# Editing a nanobody against an antibiotic biosynthesis monooxygenase

The target is an antibiotic biosynthesis monooxygenase from Streptosporangiales, possibly a single domain of it. Its site is mostly loop, spanning G72 to Y81 and E92 to V94, with R91 on a strand and helices contributing residues such as V31, F70, A71 and D85.

Target sequence: MAATLMRIWRGWTRRSDADAYETYLLRTGLVGYTGVEGNRGVHMTRRDVGDNTEFCLVSLWDSWGAVRSFAGEDPALAVFYPEDDRFLVDRELVVSHYTIFDST

Starting nanobody: QVQLQESGGGLVQAGGSLRLSCAKSGRTLDVYMAGWFRQAPGKEREFVAAILWSTGIKNYADSVKGRFTILRDKGMNTAYLQMNSLEPEDTAVYYCAAVVRIPGGRGQKTFWGQGTQVTVSS

Modelled complex:
């Protein structure tokens, strides 16, 4: 079915770590999203910002129930894995959610 | 599995300061993030501040940036919220949160304290 919610998270690495972090996200982070019932996909994106690389992960969800099975009872809190500490020089601990009222 | 006990709430005049404490006990080794939320009467619980337990990285709600500071003491298993320049709009029940990763799984679980009242009078 069509997604009704968009969840956005941002994190930053040094530019020298960006490629390694991208590989790490594809190998471990992606599984975290796709393994949850009601996840409708994730767009993993990046751009350079000064000496850092900003990662922006946009995930799509059927319901708040699906988001909560991923993120817990308070879905505003970000979900992290141990290796994130090795890569991220900064990160959002609280994530944004948007209701999708139309898509094409 | 994780028990949380808040303290430090009370009545304070506008412009004043309070410091909230949240002591964690039980299986605290699994906690990777702590936070503070608040709920005013008739409103939804809203995020105030969070801290990553291992690194100390912090985030704040826009409404409290520059006035509130989240801190943690790993040795005491305690998170703090230093609240300065308090306003009547900060009046709420404040809840401590502790977030654990579910072993072997992809999810996480949040544990909550019972809450502590903060009242800011004008």
């Amino acid at each position: 079915m069509a997604a009704t919610l968009m969840r956005i998270w941002r994190g930053w690495t040094r530019r020298s770590d960006a490629d390694a972090y991208e590989t790490y996200l594809l190998r471990t982070g992606l599984v975290g999203y796709t393994g949850v019932e009601g996840n409708r996909g994730v767009h993993m994106t990046r751009r350079d910002v000064g000496d850092n690389t900003e990662f922006c992960l946009v995930s799509l969800w059927d319901s708040w129930g699906a988001v909560r099975s991923f993120a817990g009872e308070d879905p505003a809190l970000a979900v992290f894995y141990p290796e994130d500490d090795r890569f991220l020089v900064d990160r959002e601990l609280v994530v944004s959610h948007y209701t999708i009222f139309d898509s094409t | 599995q994780v028990q949380l006990q808040e303290s430090g709430g009370g009545l304070v005049q506008a412009g004043g300061s309070l410091r909230l404490s949240c002591a964690k006990s039980g299986r605290t080794l699994d906690v990777y993030m702590a936070g503070w939320f608040r709920q005013a009467p008739g409103k939804e619980r809203e995020f105030v501040a969070a801290i990553l337990w291992s690194t100390g990285i912090k985030n704040y709600a826009d409404s409290v940036k520059g006035r509130f500071t989240i801190l943690r003491d790993k040795g005491m298993n305690t998170a703090y919220l230093q609240m300065n320049s308090l306003e009547p709009e900060d009046t709420a029940v404040y809840y401590c949160a502790a977030v654990v990763r579910i072993p072997g799984g992809r999810g996480q679980k949040t544990f909550w304290g019972q809450g502590t009242q903060v009242t800011v009078s004008s």

All structures and binding effects here are computed rather than measured, and may be mistaken. Residues are numbered sequentially along each chain, not by an antibody scheme. Each mutant is built from and compared with the working design, the best nanobody so far.

## I57D and K58L

What happens when CDR2 takes I57D and K58L?

Predicted binding is stronger, and this becomes the working design. I57 only packs against target R91, whereas D57 forms a salt bridge with it. Position 58 just grazes target L93 either way. Elsewhere, binder G105 gains a backbone hydrogen bond to target Y81, and binder R45 loses its salt bridge to target D74. The new charge pair is a plausible cause, though neither edit is tested alone.

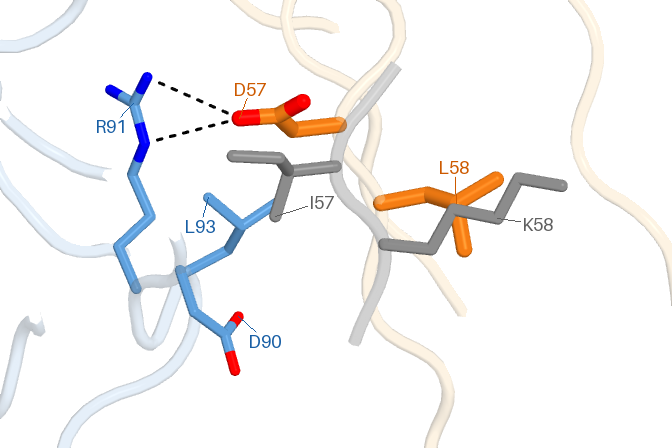
I57D and K58L are shown near target D90, R91 and L93, with old side chains gray, new ones orange and target residues blue. Only one of the repeated predictions is pictured each time, with dashes for its possible hydrogen bonds; some don't hold up in repeat predictions, and the text doesn't count them.

## R106H and Q108N

How does CDR3 respond to R106H and Q108N?

The predicted loss is large, with no reliable binding pose. R106 has only glancing contacts, but Q108 hydrogen-bonds to the target backbone at F70, A71, G72 and A78. Asparagine offers the same amide on a shorter arm, which may suit this version of the loop less well.

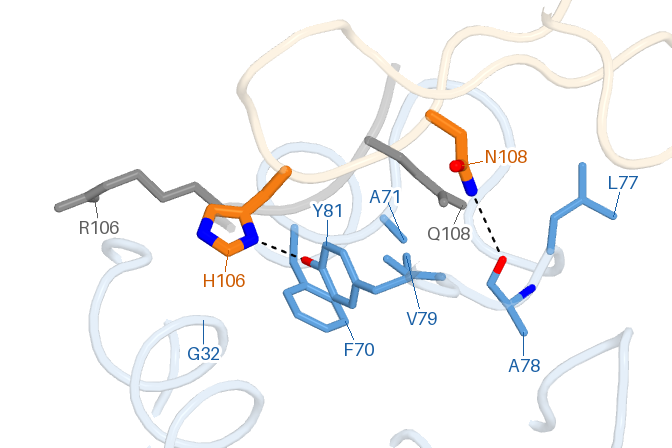
Q108N and R106H are shown near target G32, F70, A71, A78 and Y81.

## Q108N and T110F

What if Q108N is paired with T110F?

Predicted binding is again much weaker, and the complex cannot be placed with confidence. T110 lies lightly against target A71 to D74, and phenylalanine adds bulk there. The edit shared with the previous mutant, Q108N, is the likelier suspect in this setting.

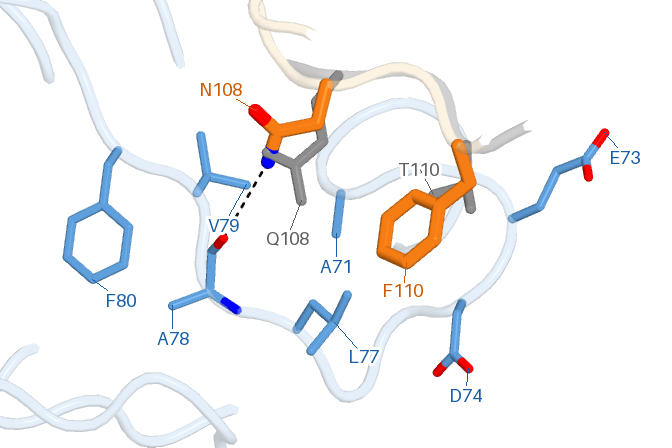
Q108N and T110F are shown near target A71, D74, L77 and V79.

## N59Q and R106H

What comes of N59Q in CDR2 together with R106H?

Predicted binding is about the same, so the working design stands. Q59 keeps the hydrogen bonds N59 makes to the backbone of target L93 and V94, and the longer side chain also rests on V94. H106 bonds to the backbone of target V31 and leans on G35. These extra contacts bring no clear benefit.

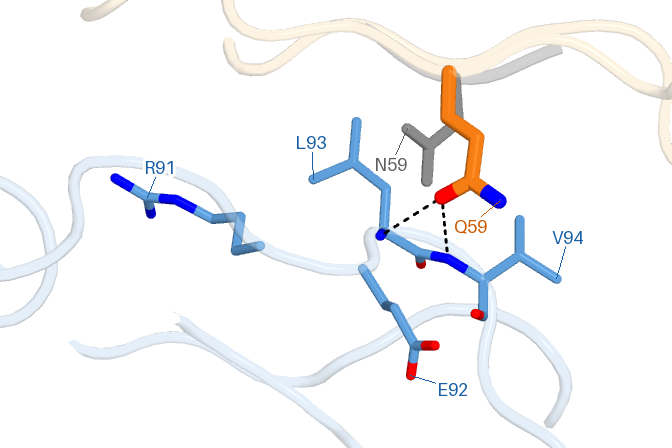
N59Q is shown beside target R91, E92, L93 and V94.

## N59Q, R106H and T110F

And if T110F joins N59Q and R106H?

The result is a predicted gain, and all three edits carry forward. Where threonine only brushes the target, F110 lies against its G72, D74 and L77. Q59 behaves as before, and H106 rests on target V31. T110F alone separates this mutant from the previous one, so it earns the credit in this background, probably because its ring covers more of the loop.

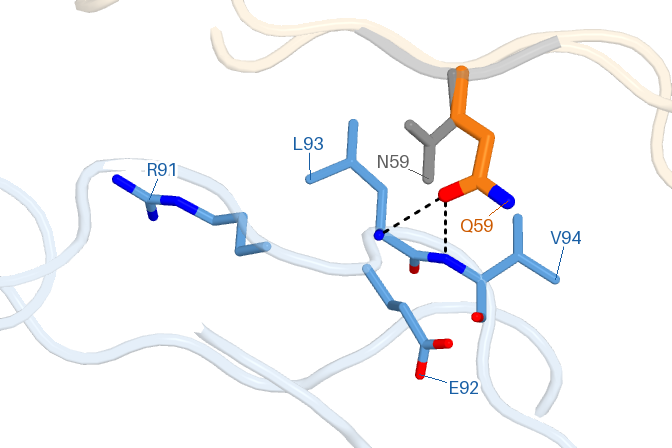
N59Q is shown with target R91 through V94.

## G105R and F110L

How do G105R and F110L fare in CDR3?

They bring a large predicted loss and no dependable pose. G105 bonds through its backbone to target Y81, and arginine could crowd that approach or restrict the loop's shape. Leucine at 110 stays hydrophobic but gives up the flat ring. Either could be responsible.

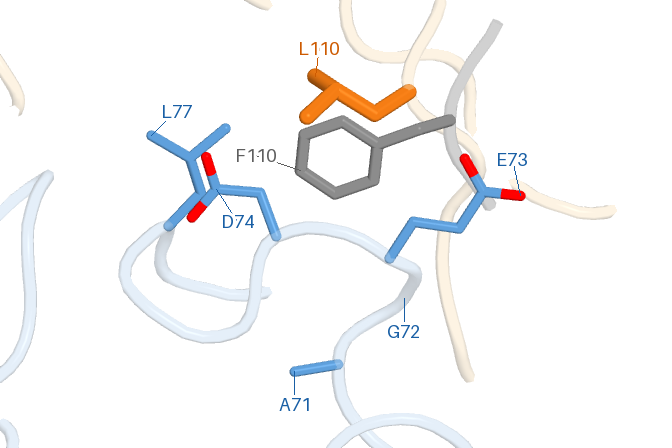
F110L is shown near target G72, D74 and L77.

## R101P and Q108N

What do R101P and Q108N do together?

Predicted binding is far weaker, with the pose left uncertain. R101 hydrogen-bonds to the backbone of target F80 and lies against Y81 and P82. Proline cannot donate a hydrogen bond and constrains the backbone, which may matter, although Q108N clouds the comparison.

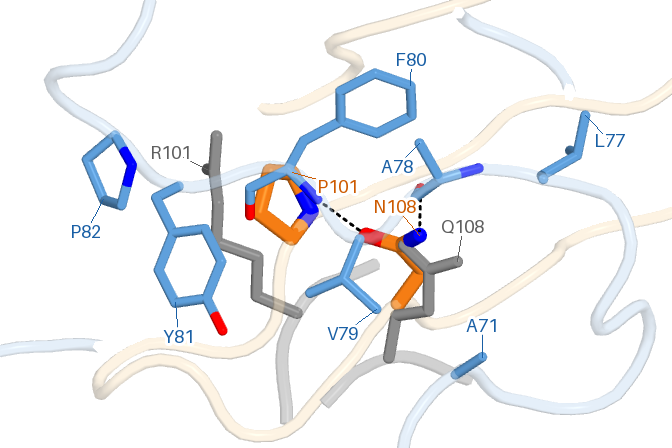
Q108N and R101P are shown near target A71, F80, Y81 and P82.

## L52I, G105V and Q108L

What is the effect of L52I, G105V and Q108L?

A large predicted loss follows, and no convincing complex emerges. L52 sits against target F80, R91 and L93, and isoleucine changes its shape. Valine stiffens position 105, while leucine removes the amide at 108, which faces target backbone groups. Their separate effects are unknown.

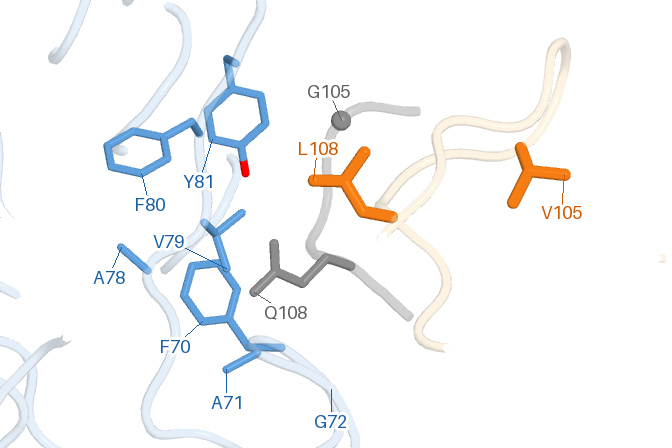
Q108L and G105V, laid onto the working design's pose, are shown near target F70, A71, V79 and Y81.

## L52R, L58Y and G105T

Where do L52R, L58Y and G105T lead?

Predicted binding is much weaker, without a trustworthy pose. Arginine at 52 would put a positive charge beside target R91, where leucine provides nonpolar contact. Position 58 is peripheral, while G105T once more replaces the glycine next to target Y81. Charge repulsion and loop strain are both plausible.

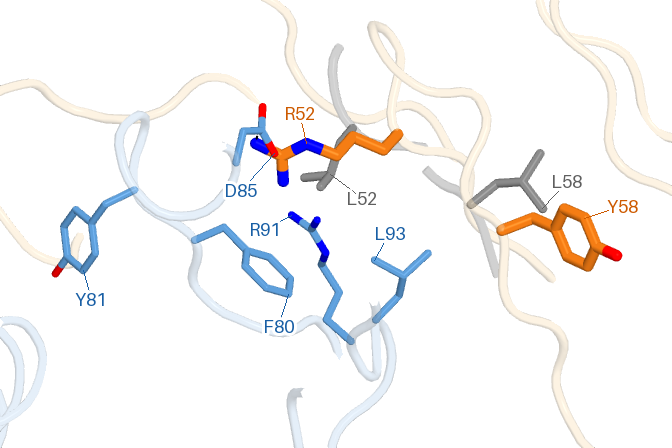
L52R and L58Y are shown near target F80, R91 and L93.

## Y32G and G105F

What about Y32G in CDR1 with G105F?

The predicted loss is large, and the nanobody's placement is unresolved. Binder Y32 both rests on target F80 and hydrogen-bonds to its backbone. Glycine leaves no side chain for either job, while G105F adds a bulky ring where there was none.

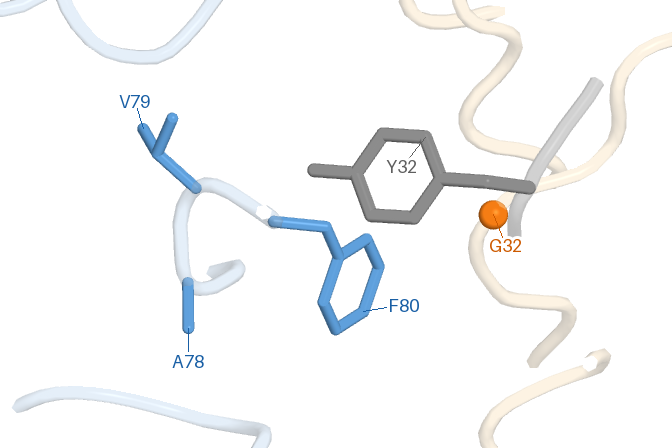
Y32G is shown beside target A78, V79 and F80.

## Y32N and G105N

How does the pair Y32N and G105N compare?

Predicted binding is weaker, though a pose remains. N32 only skims target F80, and N105 loses the bond to target Y81, which binder H106 takes up. Binder M33 also loses contact with target L77, and binder L52 with target F80 and L93. Thinner hydrophobic packing may explain the loss.

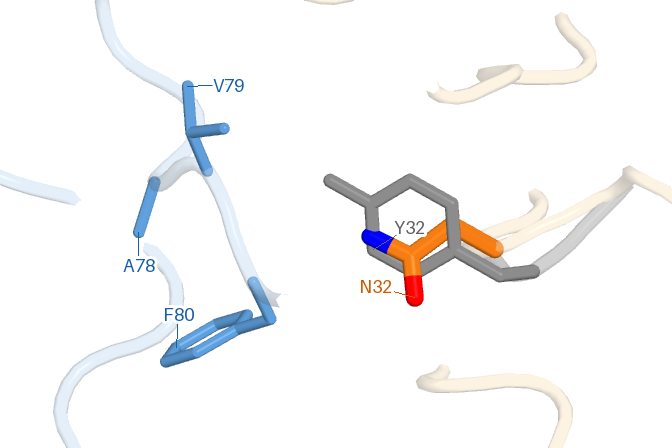
Y32N is shown beside target A78, V79 and F80.

## Y32R and A50G

What follows from Y32R with A50G in CDR2?

Predicted binding is far weaker, and no pose is convincing. Binder A50 has only slight contact with target L77 and L93. Arginine at 32 can donate hydrogen bonds but lacks the aromatic ring that meets target F80. Every replacement of Y32 accompanies a loss, suggesting the ring matters, though none comes alone.

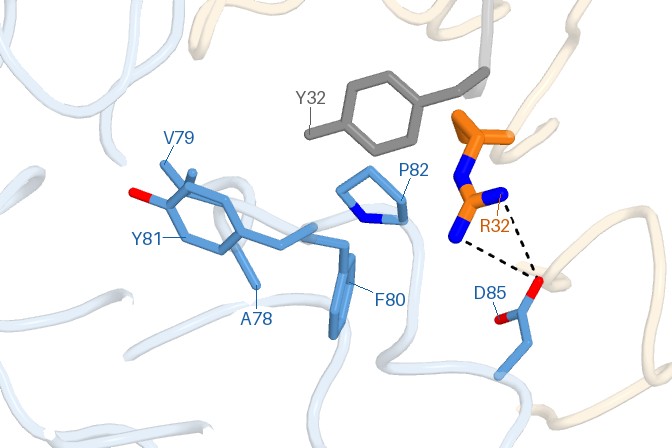
Y32R is shown near target F80, Y81, P82 and D85.

## G107M and F110W

How do G107M and F110W change things?

The outcome is a large predicted loss, with no secure placement. G107 lies near target F70, V79 and Y81, where methionine may not fit. Tryptophan might likewise be too large for the spot F110 fills over target G72, D74 and L77.

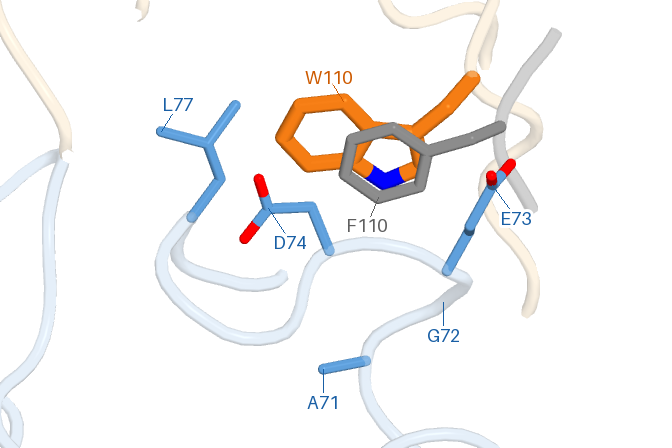
F110W is shown beside target G72, E73, D74 and L77.

## V100A and I102S

What do V100A and I102S do in CDR3?

Predicted binding is stronger, and both edits enter the working design. Position 100 has no lasting target contact before or after, and S102 gives up isoleucine's faint touch on target S69. Binder L52 also loses contact with target F80, and binder Q108 its bond to target L77. The contacts do not explain the gain.

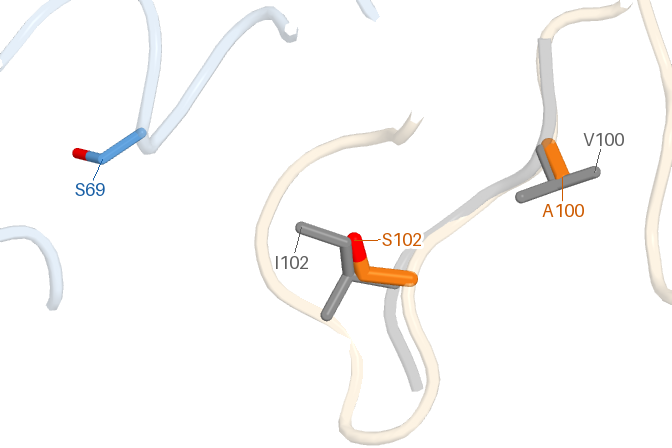
I102S and V100A are shown with target S69.

## R101N and Q108N

What happens with R101N and Q108N?

This is a predicted gain, and both edits are kept. N101 preserves the hydrogen bond to the backbone of target F80, while shedding arginine's packing on Y81 and P82. N108 retains glutamine's bonds to target F70, A71 and A78 and its packing on A71 and V79.

No added contact accounts for the gain, though shorter side chains may cost less to hold in place. Q108N accompanies large predicted losses earlier, so its effect seems to depend on the surrounding CDR3 residues.

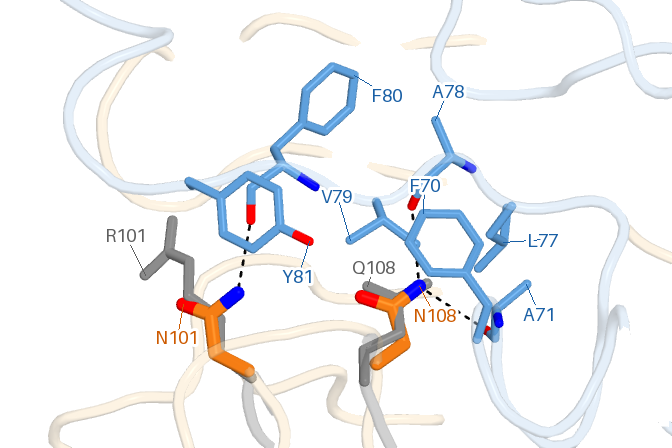
Q108N and R101N are shown near target F70, A71, A78 and F80.

## Q59L and N101V

What results from Q59L and N101V?

Predicted binding is much weaker, with no well-defined pose. Q59 hydrogen-bonds to the backbone of target L93 and V94, and N101 to that of target F80. Leucine and valine side chains cannot make such bonds, a likely reason for the loss.

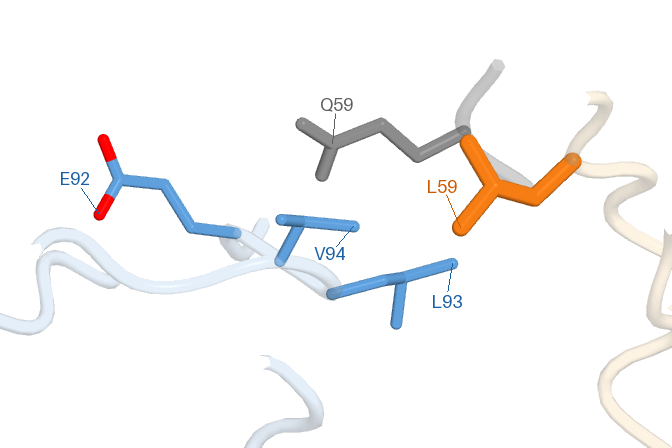
Q59L is shown beside target E92, L93 and V94.

## The resulting design

The best design overall carries I57D, K58L, N59Q, V100A, R101N, I102S, R106H, Q108N and T110F. Its predicted binding is far stronger than the starting nanobody's, and its interface is modelled with confidence.

Final nanobody: QVQLQESGGGLVQAGGSLRLSCAKSGRTLDVYMAGWFRQAPGKEREFVAAILWSTGDLQYADSVKGRFTILRDKGMNTAYLQMNSLEPEDTAVYYCAAVANSPGGHGNKFFWGQGTQVTVSS

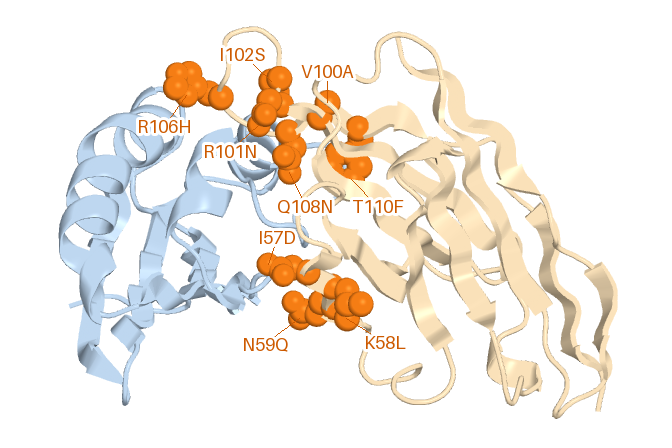
The whole final complex is shown with the target pale blue, the binder pale orange and side chains that differ from the start as orange spheres.

## What does this target want?

The predictions favor polar groups facing the target's backbone: binder amides at 59 for target L93 and V94, at 101 for target F80, and at 108 for target A71 and A78. They also favor an acid at binder 57 opposite target R91.

Packing comes from binder Y32 on target F80, leucine at 52 against target R91 and L93, and phenylalanine at 110 over target G72 to D74 and L77. Binder M33, F37, F47 and W112, never edited, complete the hydrophobic face.

The predictions also favor keeping glycine at binder 105 and 107, the latter supplying the backbone bond to target Y81 in the final model. They argue against replacing those glycines, Y32 or F110, putting a positive charge near target R91, or exchanging the amides for hydrophobic side chains. Because edits come in groups, most of these preferences remain inferences.